Single-residue variants of a minibinder against a THAP4-like heme-binding β-barrel protein

Target sequence: MLGPRVGPQWLCHSVNMTNDSQLRRLVGTWRGEGLGCYPTIADFGYTDEITFTDTGRPFLHFVQRTSIDGQPRHTETGYWRMPNPDAVEVVIALPSGQAERGSGTCRTDDDGALVVHTDASVQNTPTAKRVDRVVRSVRVEGDRMHYEVFMEAVGQGLALHLSSELTRQPSGA

Starting binder sequence: QKNLQYQIEMAMRRKDLTPEERAELARADRGEMTPRAAHRALVRIARRKDRASGGRSAQSDYAPIGDGSDLERRLRR

Backbone model:
Amino acid sequence: MLGPRVGPQWLCHSVNMTNDSQLRRLVGTWRGEGLGCYPTIADFGYTDEITFTDTGRPFLHFVQRTSIDGQPRHTETGYWRMPNPDAVEVVIALPSGQAERGSGTCRTDDDGALVVHTDASVQNTPTAKRVDRVVRSVRVEGDRMHYEVFMEAVGQGLALHLSSELTRQPSGA
Amino acid sequence: QKNLQYQIEMAMRRKDLTPEERAELARADRGEMTPRAAHRALVRIARRKDRASGGRSAQSDYAPIGDGSDLERRLRR
Repeated sequence: MLGPRVGPQWLCHSVNMTNDSQLRRLVGTWRGEGLGCYPTIADFGYTDEITFTDTGRPFLHFVQRTSIDGQPRHTETGYWRMPNPDAVEVVIALPSGQAERGSGTCRTDDDGALVVHTDASVQNTPTAKRVDRVVRSVRVEGDRMHYEVFMEAVGQGLALHLSSELTRQPSGA
Repeated sequence: QKNLQYQIEMAMRRKDLTPEERAELARADRGEMTPRAAHRALVRIARRKDRASGGRSAQSDYAPIGDGSDLERRLRR
């Protein structure tokens, strides 16, 4: 039963730690407020809710819903995939006619915060406003999430579009 | 955060700030608020200005041609 010890690299690869992803630290429902901006628009404020659902498989289901003065405005849905412990991939659909396909990194920084970055190319339906690229930056410290979306759209270079400050909600909330 | 600082600076350039809003943003610009408080101030001011314009800023920018709402209008008739 107990075989001879092999090199440390074999033991590390055979332990399920290499299959675990810090991306699961996103799991939960997050609520708060955000600021929308872009070079072509006036700033606007919104209420934001983001849910990451653990599927028991190497991807999270993602839903975002915003509202302004109690009226639903924007939604997104998709999957954040865990191809390995340090990587993330995204497929995200938007009712405004964009589909994102992207990849990026997932790590814990020196302060213990989760840091996720994705960079996605975009396909647009024929009548959609043209979006070429979406970059997402997520930072989680405890029960706080800082969530930023940058987009390259409508003849502008990559620029900040959304910035949300969110708090993880209690289970069953 | 450099994104938050940029957002504060852009907001302070608005022509429609009240003296109270300008003073609040000036405190944020000087670092006299936490980042969270500064972000909330930016959101509060943006919401107030959007309401004053009848929601045209957010409505116009969030419902572009091709966002699905235009398709729904076509299909109703």

The target was a THAP4-like heme-binding β-barrel domain-containing protein from Actinomycetota, possibly represented here by a single domain. In the starting model, helix 3 of the 77-residue binder lay across target residues E33 to L35 and D43 to T47, while helix 1 reached L35, E148, F150 and L160. All structures and changes in binding described here were predicted by computation, and none was measured. Each round compared one binder edit with the incumbent, the best design up to that point.

(1) Q7F put an aromatic ring in place of a helix 1 glutamine that rested against target L35. The variant was predicted to bind more weakly and was set aside. The phenylalanine touched target L35, C37, L160 and S163, and binder N3 and I65 gained packing against target E148 and L94, respectively. These added contacts did not explain the decline.

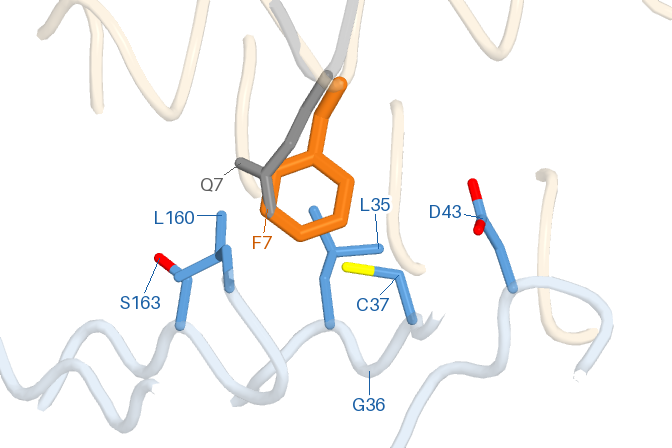
Q7F, with the old side chain in gray, the new one in orange, and target residues including L35, C37, L160 and S163 in blue. In every panel, a dashed line is a polar contact in that particular model; the text follows the consensus of the predictions, so the two can differ.

(2) Y62L altered a tyrosine in the long loop after helix 3, where it had no persistent contact with the target. The score was essentially unchanged, and the starting design remained the incumbent. Leucine settled against target Y38 and M151, but this hydrophobic contact brought no evident net benefit.

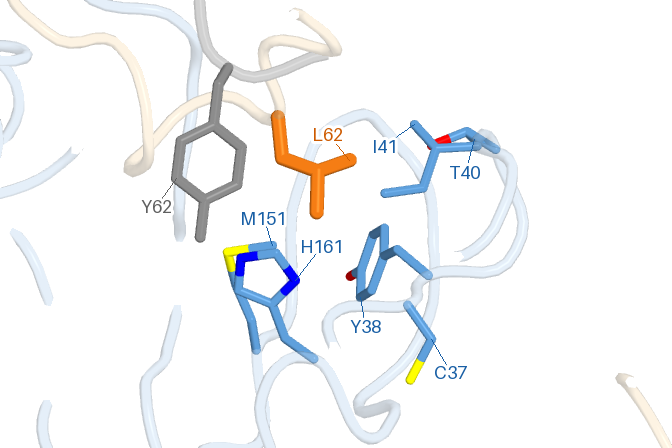
Y62L near target Y38, T40 and M151, with the old binder superimposed on the new pose.

(3) D50F replaced a helix 3 aspartate that only grazed target I68. The modelled interaction got weaker, so the aspartate stayed. The new ring lay against target F44. One possibility is that an acidic side chain served this position better because it offset the many basic residues of its own helix.

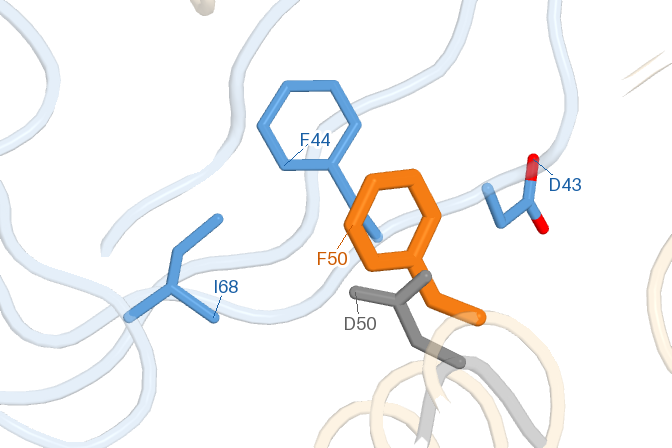
D50F beside target D43, F44 and I68.

(4) V43Q exchanged a helix 3 valine, seated on target E33, G34 and L35, for a longer, polar residue. This variant was far inferior by the score and was rejected. It could not be placed reliably on the target, leaving its contacts unknown. Because glycine has no side chain, the strand at G34 probably offered a shallow seat that suited compact valine but could not accommodate a buried amide.

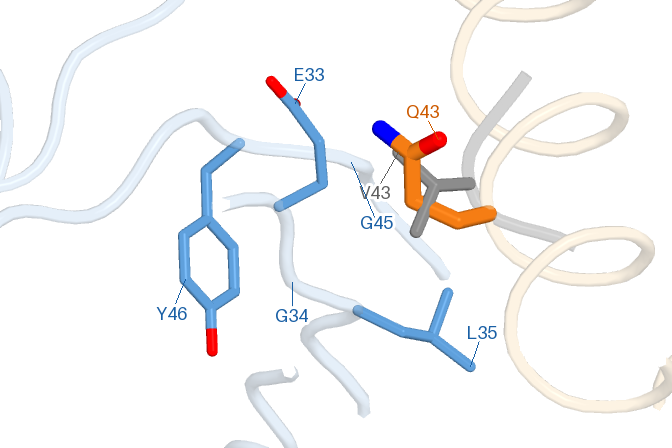
V43Q with target E33, G34, L35, G45 and Y46.

(5) S57A removed the hydroxyl from a loop serine in marginal contact with target A42. The variant was predicted to bind more tightly and became the incumbent. Alanine packed against A42. Farther along the loop, the backbones of binder Y62 and A63 formed hydrogen bonds to target T40 and K129, respectively, and binder P64 met target Y38. A small nonpolar contact may have helped the rest of the loop settle onto the target.

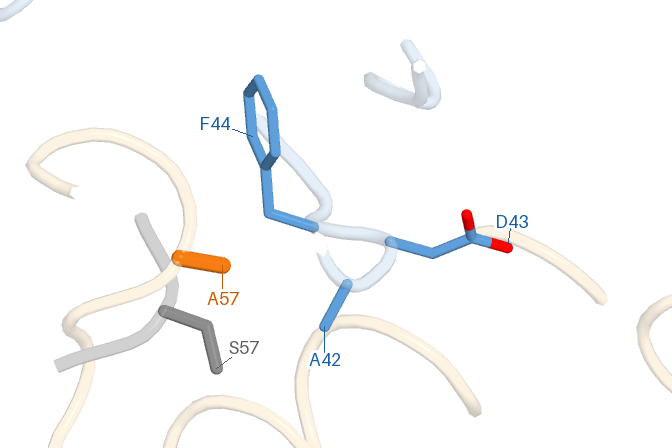
S57A next to target A42, D43 and F44.

(6) Y62D changed the loop tyrosine, which in the incumbent now lay against target T40 and bonded to it through the backbone. The modelled interaction got stronger, and the edit was carried forward with S57A. Aspartate made the same contacts, so these alone did not account for the gain. A smaller, polar side chain may have been easier to accommodate in this conformation of the loop.

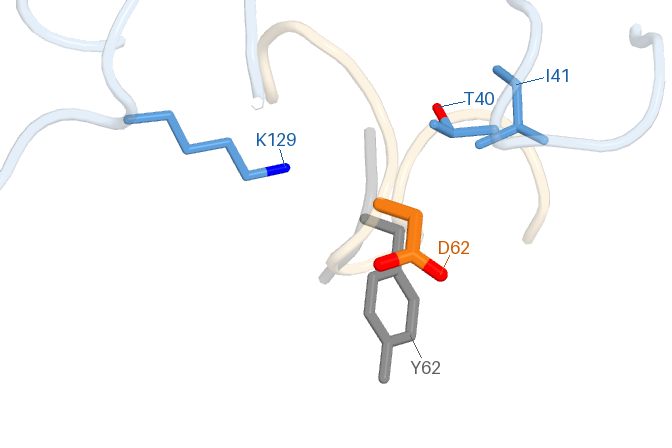
Y62D with target T40, I41 and K129.

(7) A46I enlarged a helix 3 alanine that sat against target D43 and F44. Predicted binding was much weaker, and alanine was retained. Isoleucine kept both neighbours and also reached target L35, but binder R47 lost its hydrogen bond to the backbone of target Y46, and binder N3 came away from target F150. The branched side chain probably needed more room than the closely fitted helix allowed.

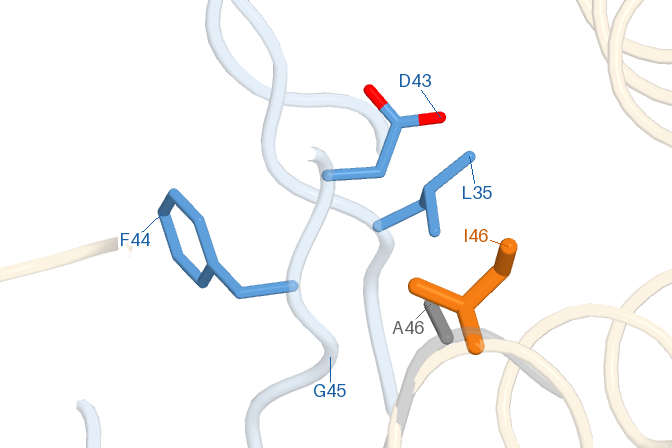
A46I among target L35, D43, F44 and G45.

(8) M10R introduced a positive charge in helix 1, replacing a methionine with no lasting target contact. Superior by the score, the variant became the incumbent, now carrying M10R/S57A/Y62D. Arginine lay along target C37, hydrogen-bonded to the backbone of Y38 and I41, and formed a salt bridge with D43. Its reach and its guanidinium group, which can donate hydrogen bonds in several directions, likely suited a target loop presenting carbonyl oxygens beside a carboxylate.

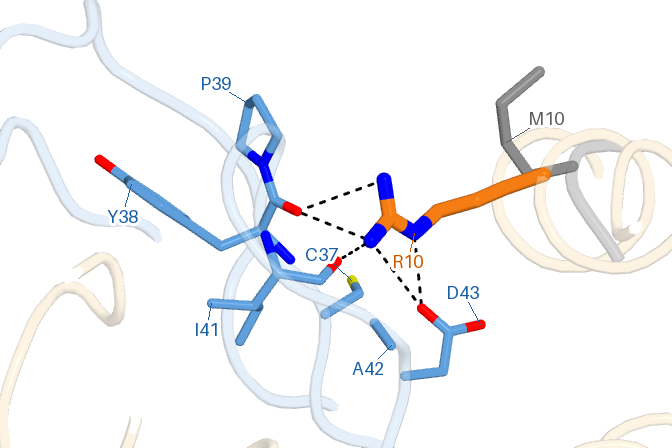
M10R and the target loop containing C37, Y38, I41 and D43.

(9) M33L was a conservative exchange in the loop before helix 3, where methionine did not consistently touch the target. The modelled interaction weakened, and the edit was dropped. Leucine found no regular partner either, while binder A63 and I65 lost their packing against target I41 and H74, respectively. An indirect effect on the binder's shape was plausible, although the contacts did not reveal a mechanism.

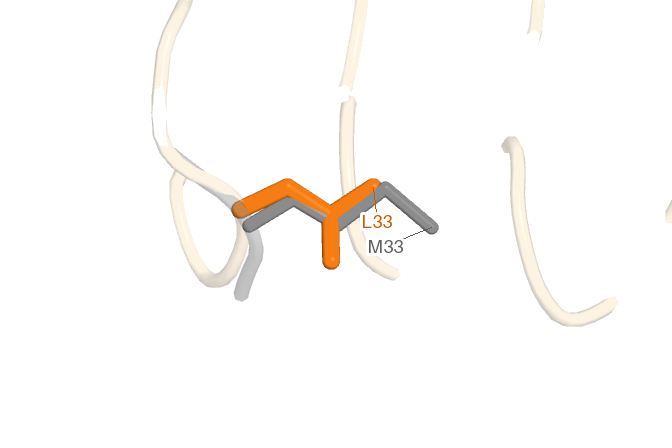
M33L, with no target residue near enough to be shown.

(10) Q1N shortened the binder's first residue, which had no stable partner on the target. Predicted binding stayed about the same, and the incumbent stood. Asparagine was likewise unengaged, as might be expected when one amide replaces another at a free chain end.

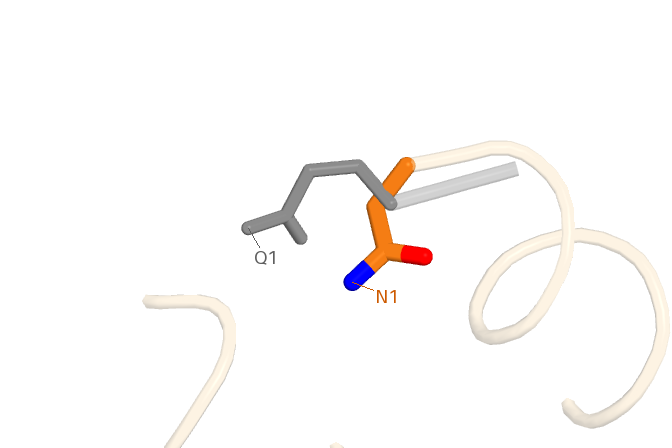
Q1N, with no target residue within drawing range.

(11) A46L placed leucine at the helix 3 position where alanine contacted target D43 and F44. The variant was predicted to bind far more weakly and was discarded. Leucine kept those contacts, and binder H39, R47 and P64 gained others with target L35, D69 and V154, respectively. However, binder R10 lost its packing on target C37 and its hydrogen bonds to Y38 and I41. Since leucine is favorable in helices yet fared like isoleucine, bulk was the likely problem with both.

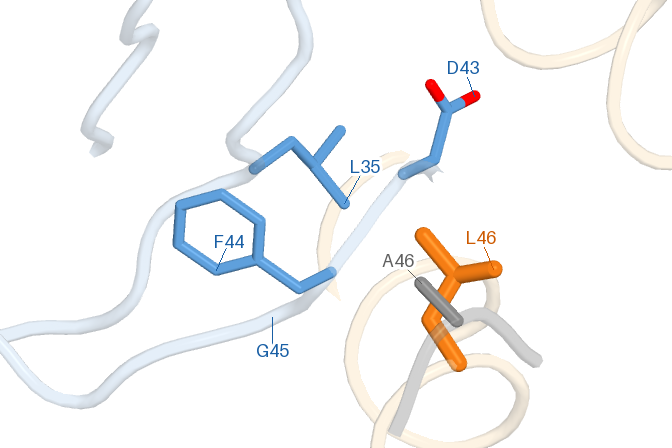
A46L among target L35, D43, F44 and G45.

(12) G66M added a side chain to a loop glycine that brushed target H74, S96 and K129. The variant was neither superior nor inferior by the score and was not adopted. Methionine leaned on K129, but contact with a flexible lysine may have been worth little.

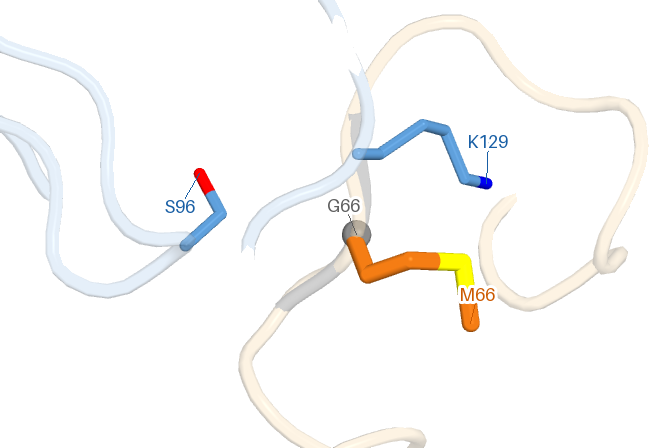
G66M near target S96 and K129.

(13) P64F replaced a loop proline nestled against target Y38, M151 and H161. The modelled interaction was about as strong as before, and proline was kept. Phenylalanine packed against target H74, and its backbone bonded to H74 and H161. Contacts shifted along the loop: among other changes, binder A58 gained a backbone hydrogen bond to target R73, while binder S60 lost one to target K129. The loop appeared to trade one arrangement for another of similar value.

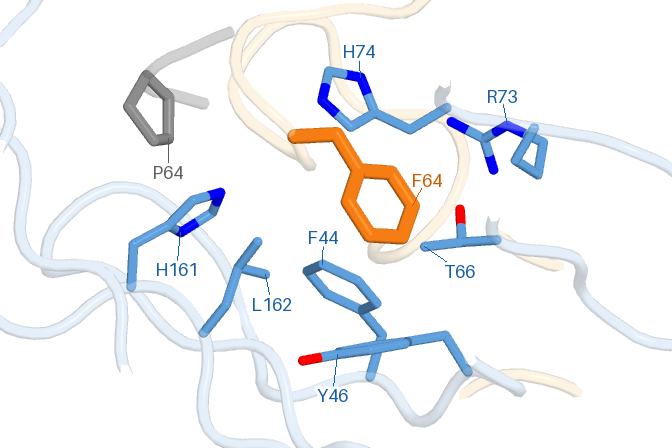
P64F near target R73, H74 and H161, with the old binder superimposed on the new pose.

(14) R47F removed a helix 3 arginine that formed a salt bridge with target E33, lay over G45 and Y46, and hydrogen-bonded to T47 and the Y46 backbone. The result was inferior by the score, so arginine remained. Phenylalanine preserved the packing but none of the polar interactions, whose loss probably caused the decline. Shifts elsewhere, including a new salt bridge from binder D67 to target R73, did not compensate.

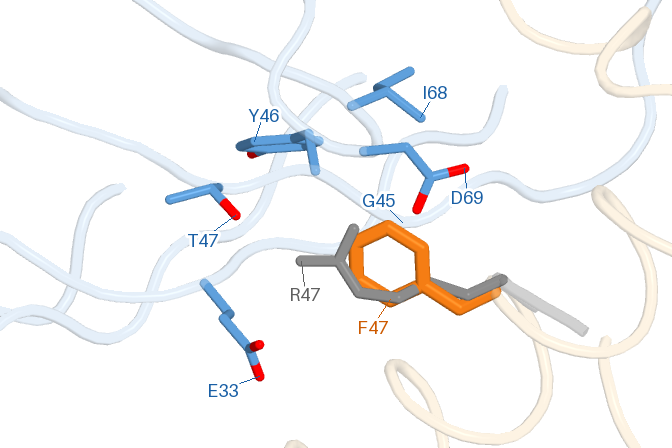
R47F with target residues including E33, G45, Y46 and T47.

(15) I65A trimmed a loop isoleucine in contact with target H74 and M151. There was no appreciable change in predicted binding, and the incumbent was retained. Alanine held no persistent target contact, which suggested that the isoleucine's packing had contributed little.

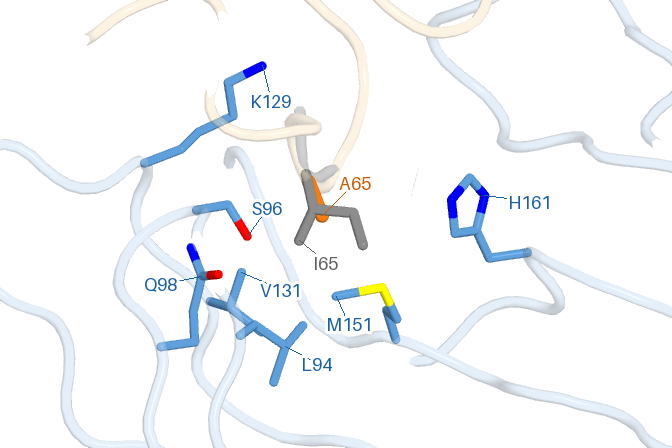
I65A with target residues including L94, V131, M151 and H161.

(16) R14Y changed an arginine in the loop after helix 1, at the fringe of target A42 and D43. The score held roughly level, and the edit was not taken up. Tyrosine both packed against D43 and hydrogen-bonded to it. At the edge of an interface, such a bond may do little more than replace one to water.

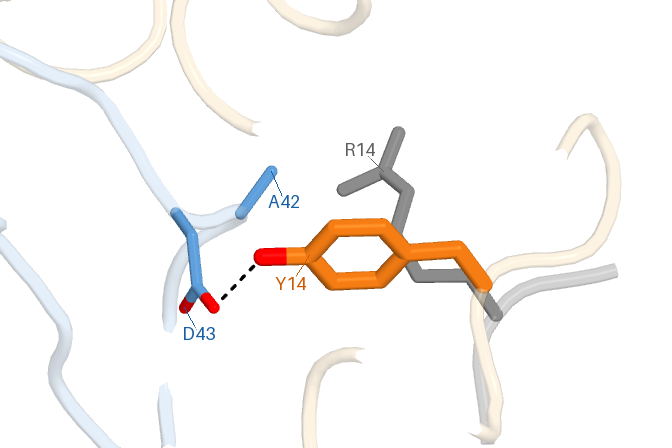
R14Y beside target A42 and D43.

(17) D62S removed the charge from the loop aspartate that touched target T40 and bonded to it through the backbone. The variant was predicted to bind about as tightly as the incumbent, which kept its place. Serine reproduced both contacts. The benefit in round 6 therefore probably came from replacing tyrosine with a small polar residue rather than from negative charge. The neutral result for leucine was compatible with this, although it was obtained before S57A.

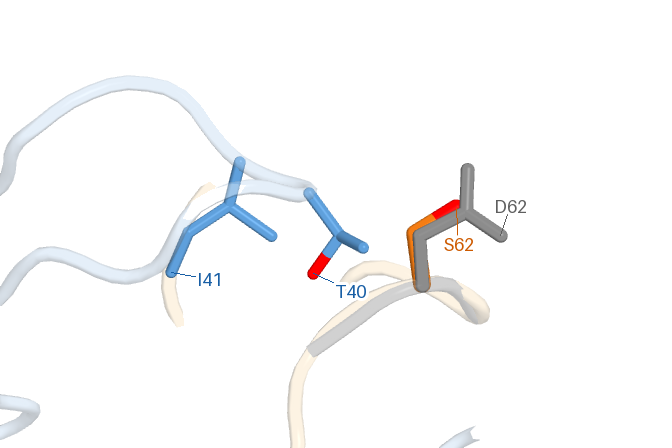
D62S beside target T40 and I41.

The best design overall was M10R/S57A/Y62D. It was predicted to bind far more tightly than the starting design, and its interface was modelled with confidence.

Final binder sequence: QKNLQYQIERAMRRKDLTPEERAELARADRGEMTPRAAHRALVRIARRKDRASGGRAAQSDDAPIGDGSDLERRLRR

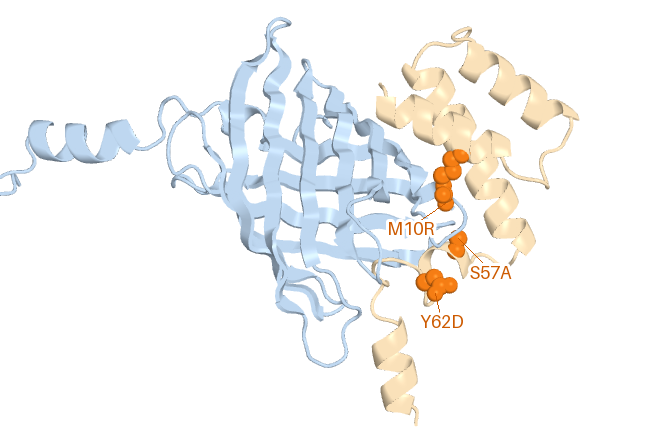
The final complex, with the target in pale blue, the binder in pale orange, and the side chains changed by M10R/S57A/Y62D as orange spheres.

Taken together, the predictions favored a helix fitted closely to the target's strands, with a compact hydrophobic residue at binder position 43 over target E33 to L35, and alanine at 46 against target D43 and F44. They favored arginine where the target offered a carboxylate near accessible backbone: at binder position 47 for target E33 and Y46, and at 10 for target D43, Y38 and I41. In the binder's long loop, they preferred alanine at 57 beside target A42 and a small polar residue, aspartate or serine, at 62 beside target T40. Binder N3, H39, L42 and R51 also lined the interface but were not varied.

The predictions argued most strongly against bulk at binder position 46 and a longer polar residue at 43. They also disfavored phenylalanine at 7, 47 and 50, and leucine at 33, even though that position lay off the interface. The edits tried at 1, 14 and 64 to 66 made little difference. Added contact alone was a poor guide to predicted affinity, and the favored side chains matched the local chemistry of the target while leaving the seating of helix 3 intact.